The target was a NUDIX domain-containing protein from Haloarculaceae.

Target sequence: MTASDSRPASGPGPIYDPESLRDSDDVPFHEDTETVDETTLDRLEAMDDMAPVGVTDEDDETLVMQVTETCDWKIPAASVGPDDDFAATARRWVETNAGVAVELTAVEGVWRFEARSADSDRTAERYFVVFAASPAESRNADGEAVDIGWFTDLPADAVAVPGTDLFFD

Starting binder: MKLSKSEKKEIIKIGKKYLKKKMKKNPKIAIPLMILFQRYIEKGDLDKALEILEEMIKKIEKQ

Every structure and outcome here was computed, and none has been tested at the bench.

## Design 1: position 16

What Lys16Gln did, basically, was boost predicted binding a lot. In the binder's first helix, Lys16 had formed a salt bridge with target Asp72. Gln gave that up but still packed against Asp72 and hydrogen-bonded to the backbone of target Thr70. Binder Lys20 took over the bridge and gained packing against target Val159, so a neutral residue at 16 may have made way for it. This became the running best.

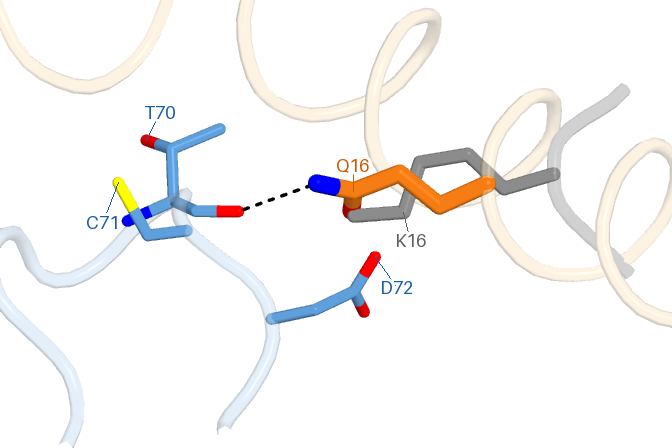
Lys16Gln by target Thr70, Cys71 and Asp72, with the old side chain gray, the new one orange and target residues blue. Each close-up shows one of several predicted models, with close polar atoms joined by dashes; a bond that most other predictions lack is treated as absent in the text.

## Design 2: positions 20, 55 and 59

With Lys20Phe, Glu55His and Lys59Arg, expected affinity fell sharply, and the model found no reliable placement for the binder. Phe could not replace Lys20's bridge to target Asp72, and His was a poor substitute for Glu55 opposite target Arg43. Lys59 had only grazed target Thr40. Lost charge pairing was a plausible cause, though no swap was isolated. All three were dropped.

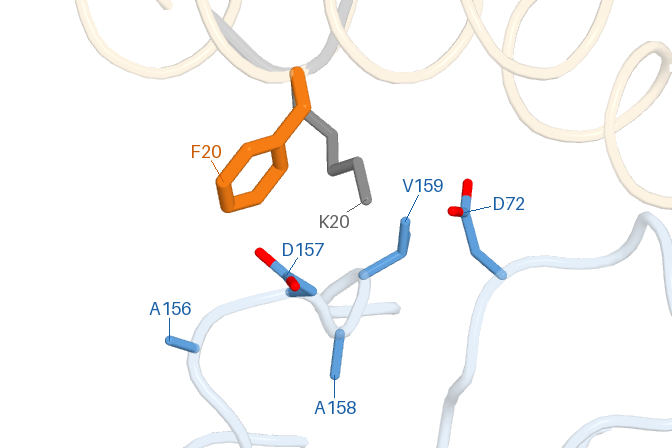
Lys20Phe laid onto the earlier design's pose, near target Asp72, Asp157 and Val159.

## Design 3: position 9

Consider Lys9Glu. Relative to the running best, predicted affinity was about the same. Both side chains, early in the first helix, only brushed target Thr70, which probably explains why reversing the charge mattered so little. Lys9 stayed.

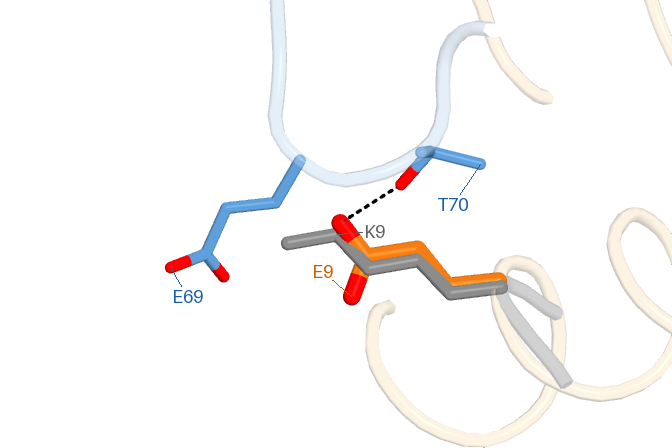
Lys9Glu near target Glu69 and Thr70.

## Design 4: positions 13 and 16

What Lys13Tyr and Gln16Met did was greatly reduce predicted binding. Binder Lys13 had rested against target Thr70, while Gln16 hydrogen-bonded to that residue's backbone. Met cannot donate such a bond, and Tyr might have crowded the loop, but with no trustworthy pose these remained guesses. Neither was kept.

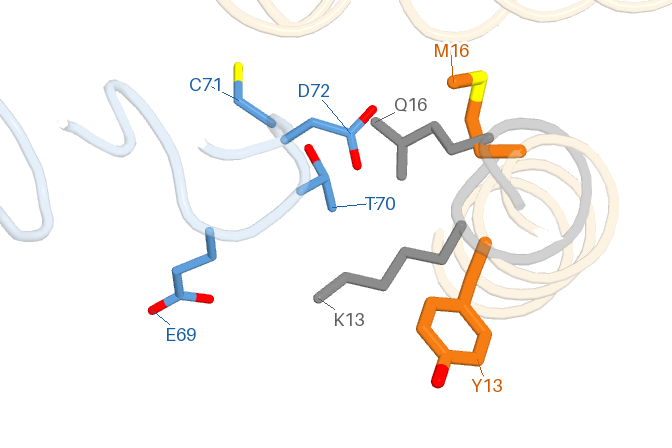
Gln16Met and Lys13Tyr beside the target loop from Glu69 to Asp72.

## Design 5: positions 16, 33 and 52

Given Gln16Arg, Leu33Ser and Ile52Leu, modelled affinity decreased steeply, and the binder's placement was uncertain. Arg put a positive charge back near target Asp72. Ser removed much of the side chain that had packed against target Thr40 and Arg43, and Leu reshaped another contact with Arg43. Any of these could have hurt, and all were discarded.

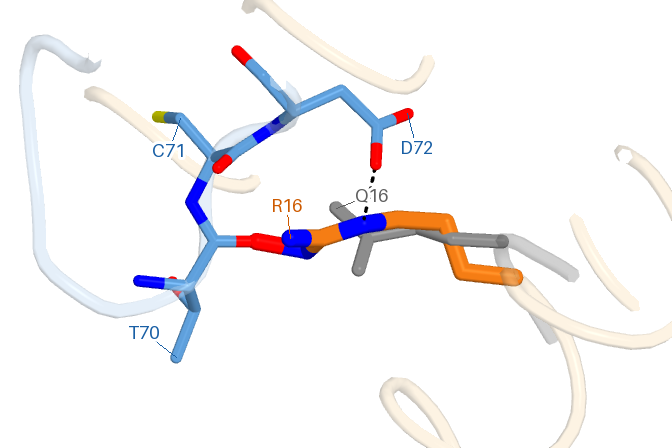
Gln16Arg near target Thr70, Cys71 and Asp72.

## Design 6: positions 30 and 32

Consider Ala30Ser with Pro32Ile. Predicted affinity was raised substantially, and the pose shifted. Binder Ala30, in the loop before the second helix, had made no lasting contact, whereas Ser hydrogen-bonded to target Glu34. Pro32 had packed against target Leu44 and Phe113. Ile packed against Glu34, Leu44 and Ala115, and the backbones of binder residues 31 and 32 both bonded to Glu34.

Proline lacks a backbone NH, so replacing it plausibly helped the start of the helix cradle that carboxylate. The credit belonged to the pair, which became the running best.

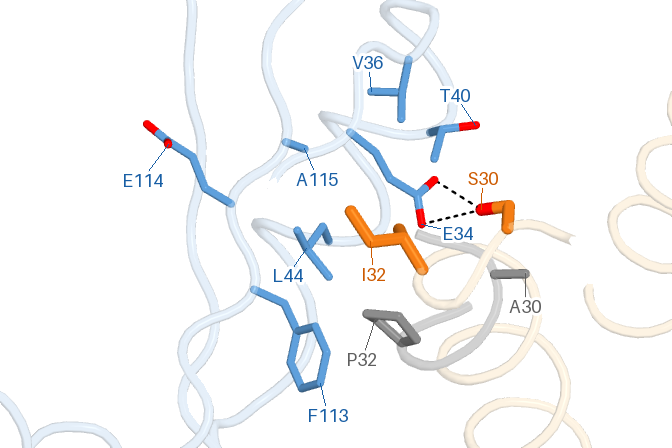
Pro32Ile and Ala30Ser near target Glu34, Leu44, Phe113 and Ala115.

## Design 7: positions 31 and 32

What Ile31Val and Ile32Lys did was cut predicted binding heavily. Val still packed against target Phe113, and Lys formed salt bridges with target Asp32 and Glu34. However, both binder positions lost their backbone bonds to Glu34, and the contact with target Ala115 went too. The new charge pairs apparently could not make up for that snug fit. Both isoleucines stayed.

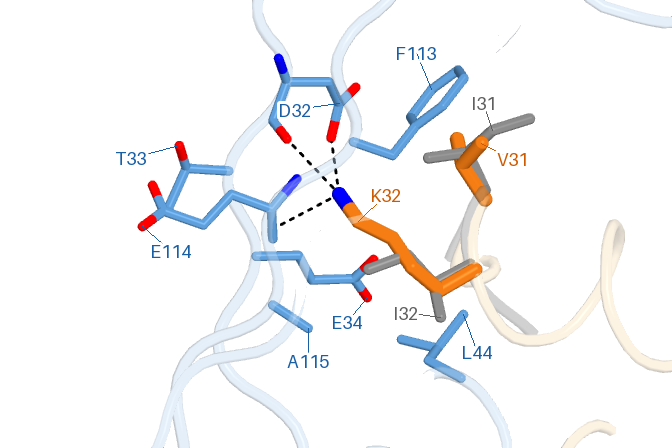
Ile32Lys and Ile31Val near target Asp32, Glu34, Leu44 and Phe113.

## Design 8: position 51

With Glu51Asp, expected affinity more or less stayed put. The shorter acid, in the binder's third helix, still formed a salt bridge with target Arg43, suggesting that exact reach was unimportant here. Glu51 was retained.

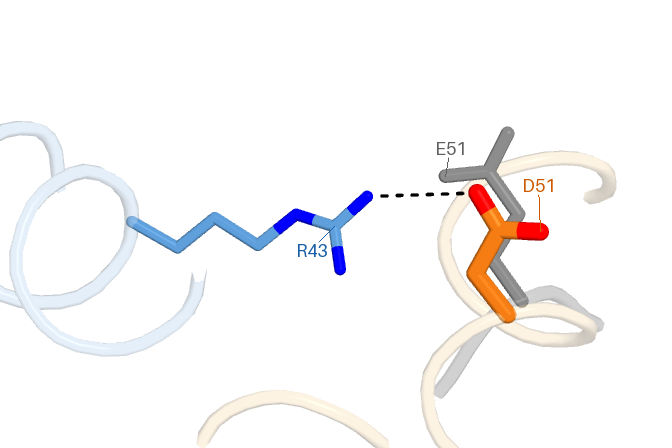
Glu51Asp beside target Arg43.

## Design 9: position 52

Consider Ile52Lys. Against the running best, predicted affinity was much lower. Ile had packed against target Arg43. Lys did too, and added a hydrogen bond to target Thr40, but it brought a positive charge close to the arginine. Repulsion was a likely cause. Farther away, binder Gln16 also lost its bond to the backbone of target Thr70. The swap was dropped.

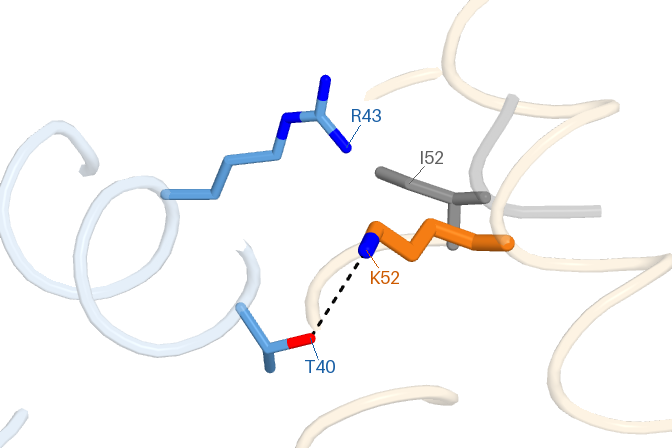
Ile52Lys near target Thr40 and Arg43.

## Design 10: positions 34 and 51

What Met34His and Glu51His did was reduce predicted binding. Binder Met34 had no stable target contact, and His there only skimmed target Val159. His51 lost the salt bridge to target Arg43. Since Asp had preserved both the bridge and the outcome, the missing acid was the likelier cause, though not an isolated one. Neither swap carried forward.

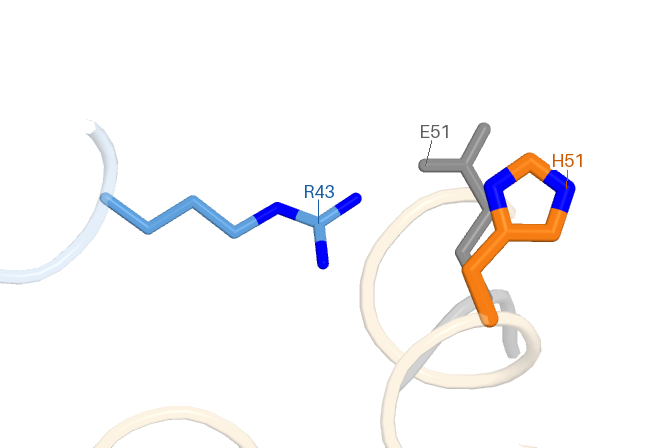
Glu51His beside target Arg43.

## Design 11: position 36

In the case of Leu36Phe, computed affinity dropped a long way. Both side chains, midway along the second helix, packed against target Arg43, Leu44 and Met47. But binder Ile32 lost its backbone bond to target Glu34, and binder Leu33 and Tyr40 came away from the target helix. The ring seemed too bulky to let its neighbours settle, and Leu36 stayed.

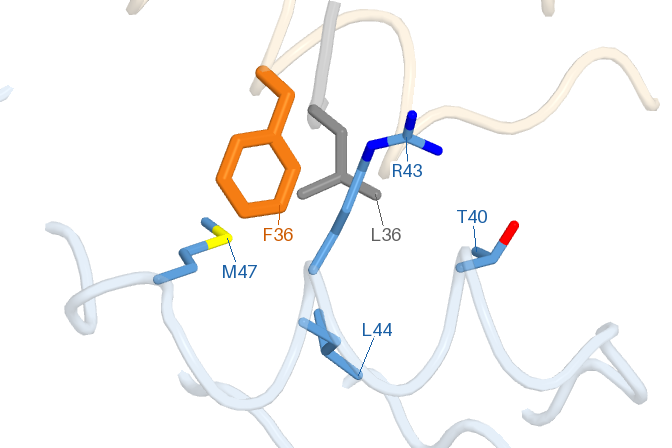
Leu36Phe against target Thr40, Arg43, Leu44 and Met47.

## Design 12: positions 30, 35 and 36

Consider Ser30Phe, Ile35Leu and Leu36Met. Together they lowered predicted affinity. Phe lost Ser's hydrogen bond to target Glu34, and the neighbouring backbone bonds disappeared too. Leu35 kept target Phe128 but traded Met47 and Phe113 for Val161, while Met36 lost target Leu44. Both the polar anchor and the hydrophobic fit had changed, so the blame could not be divided. All were discarded.

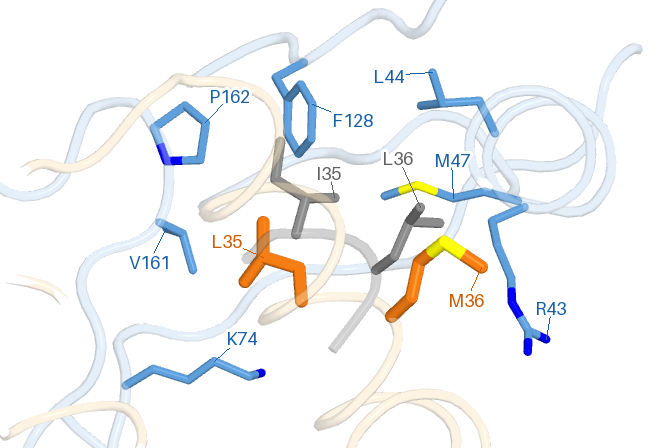
Ile35Leu and Leu36Met near target Leu44, Met47, Phe128 and Val161.

## Design 13: positions 36 and 39

What Leu36Tyr and Arg39Gln did was weaken predicted binding severely. Tyr lost contact with target Leu44, and Gln only grazed target Met47 and Met50, where Arg had packed. The binder's backbone bonds to target Glu34 also went. This fitted the idea that a ring was too large at 36, although Gln39 may have contributed. Neither was kept.

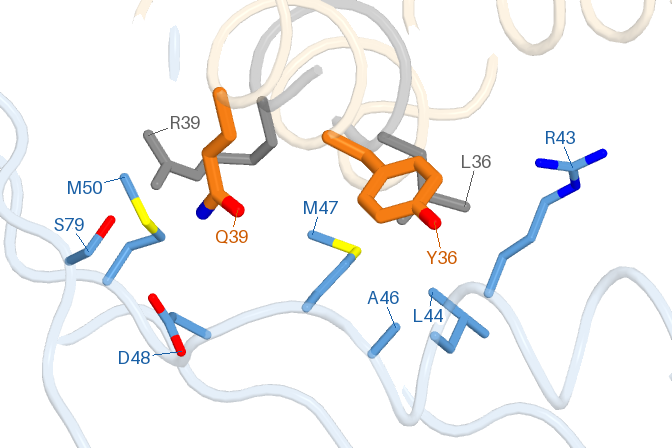
Leu36Tyr and Arg39Gln near target Arg43, Leu44, Met47 and Met50.

## Design 14: positions 30, 32 and 41

With Ser30Gly, Ile32Thr and Ile41Thr, expected affinity decreased. Gly lost the side-chain bond to target Glu34. Thr32 kept its backbone bond to Glu34 and added another hydrogen bond, but lost target Ala115. Thr41 gained backbone bonds to target Thr68 and Thr70 while losing packing against Cys71. The polar gains apparently did not cover the losses, and the running best stood.

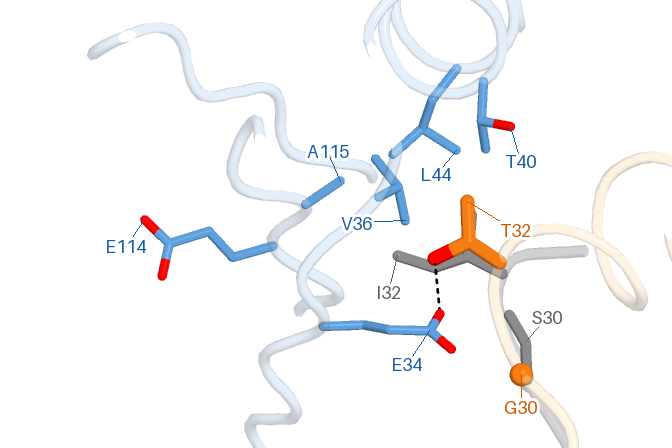
Ile32Thr and Ser30Gly near target Glu34, Val36, Leu44 and Ala115.

## Design 15: position 38

Consider Gln38Glu. Predicted affinity was neither clearly raised nor lowered. Gln, in the second helix, had only brushed target Val159, and Glu sat near the like-charged target Asp72. The contacts did not explain why that cost so little. Gln38 stayed.

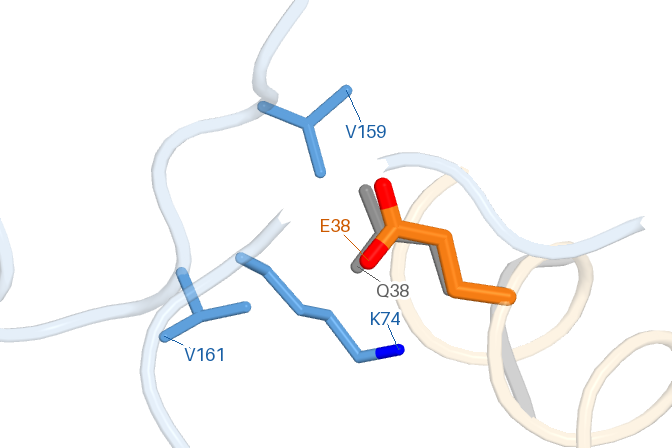
Gln38Glu near target Lys74, Val159 and Val161.

## Design 16: positions 16 and 32

What Gln16Lys and Ile32Thr did was reduce predicted binding. Lys16 reclaimed the bridge to target Asp72 but did not bond to target Thr70, and binder Lys20 lost its links to target Asp72 and Asp157. Thr32 again bonded to target Glu34 and lost Ala115. The two lysines seemed to compete for one acid, though Thr32 could also have hurt. Both swaps were dropped.

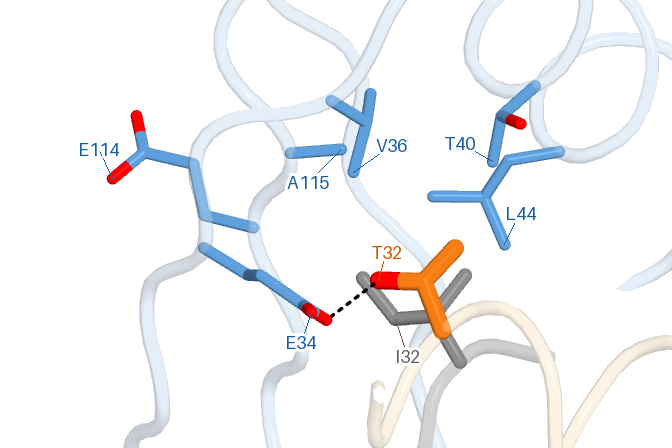
Ile32Thr near target Glu34, Thr40, Leu44 and Ala115.

## Design 17: position 40

Given Tyr40Phe, modelled affinity was essentially unchanged. Either ring, late in the second helix, packed against target Arg43, so the hydroxyl seemed dispensable in this pose. Tyr40 was retained.

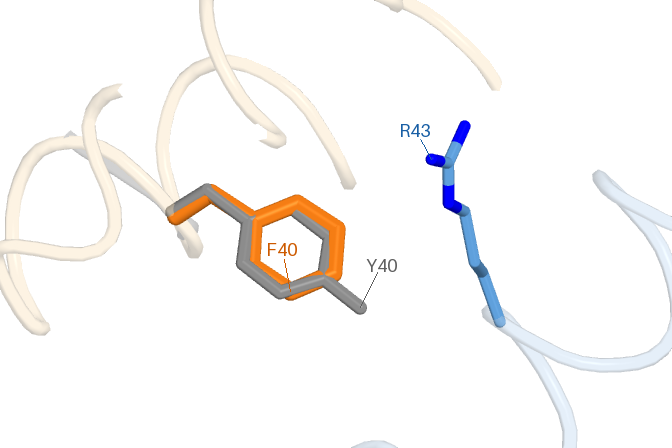
Tyr40Phe beside target Arg43.

## Design 18: positions 31, 39 and 48

Consider Ile31Arg, Arg39Tyr and Lys48Ile. Relative to the running best, predicted affinity was raised. Arg31 kept the backbone bond to target Glu34 and the packing against target Phe113, and added a salt bridge to target Asp32. Tyr39 still packed against target Met47 and Met50, and hydrogen-bonded to the side chain and backbone of target Asp48. Binder Lys48 had made no lasting contact, whereas Ile packed against target Arg43. Binder Lys43 also gained a bridge to target Asp48.

Each swap added something plausible, but none was tested alone. All three were kept.

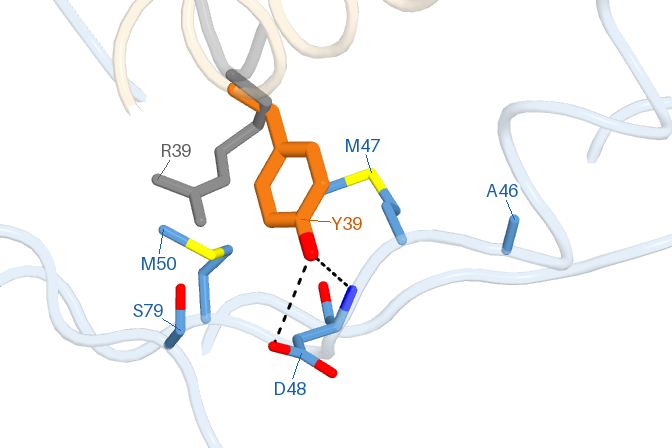
Arg39Tyr near target Met47, Asp48 and Met50.

## The overall best

Design 18 was the best overall, with a confidently modelled interface and far better predicted binding than the start. It carried Lys16Gln, Ala30Ser, Ile31Arg, Pro32Ile, Arg39Tyr and Lys48Ile.

Final binder: MKLSKSEKKEIIKIGQKYLKKKMKKNPKISRILMILFQYYIEKGDLDIALEILEEMIKKIEKQ

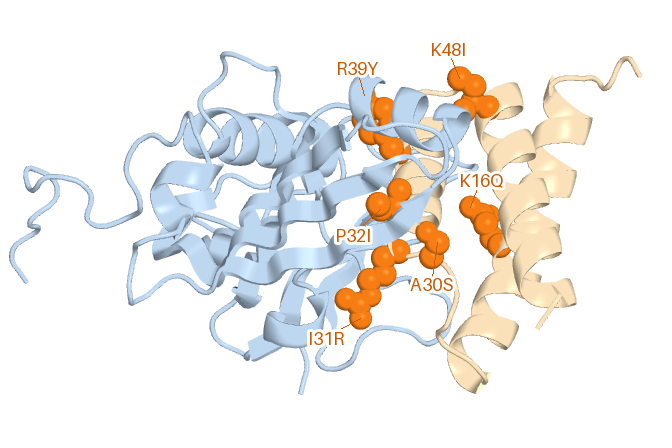
The final complex, with the target pale blue, the binder pale orange and side chains that differ from the start as orange spheres.

## What this target wants

The predictions favored a binder whose second helix began at target Glu34, holding it with Ser30 and the backbone at 31 and 32. Aliphatic Ile32, Ile35 and Leu36 covered the patch of target Leu44, Met47, Phe113, Ala115 and Phe128. As part of a group, Arg31 and Tyr39 suited the acidic edges at target Asp32 and Asp48.

At the target's Thr70 to Asp72 loop, they favored neutral Gln16, with Lys20 supplying the charge. Around target Arg43, they favored an acid at binder 51, a ring at 40 and uncharged packing at 48 and 52. Binder positions 9 and 38 tolerated Glu.

The clearest things to avoid were a ring at binder 36 and a positive charge at 52. Lys or Thr at 32 also fared poorly, though only in combinations. Every design that lost a backbone bond to target Glu34 was predicted to bind more weakly, even when it gained salt bridges.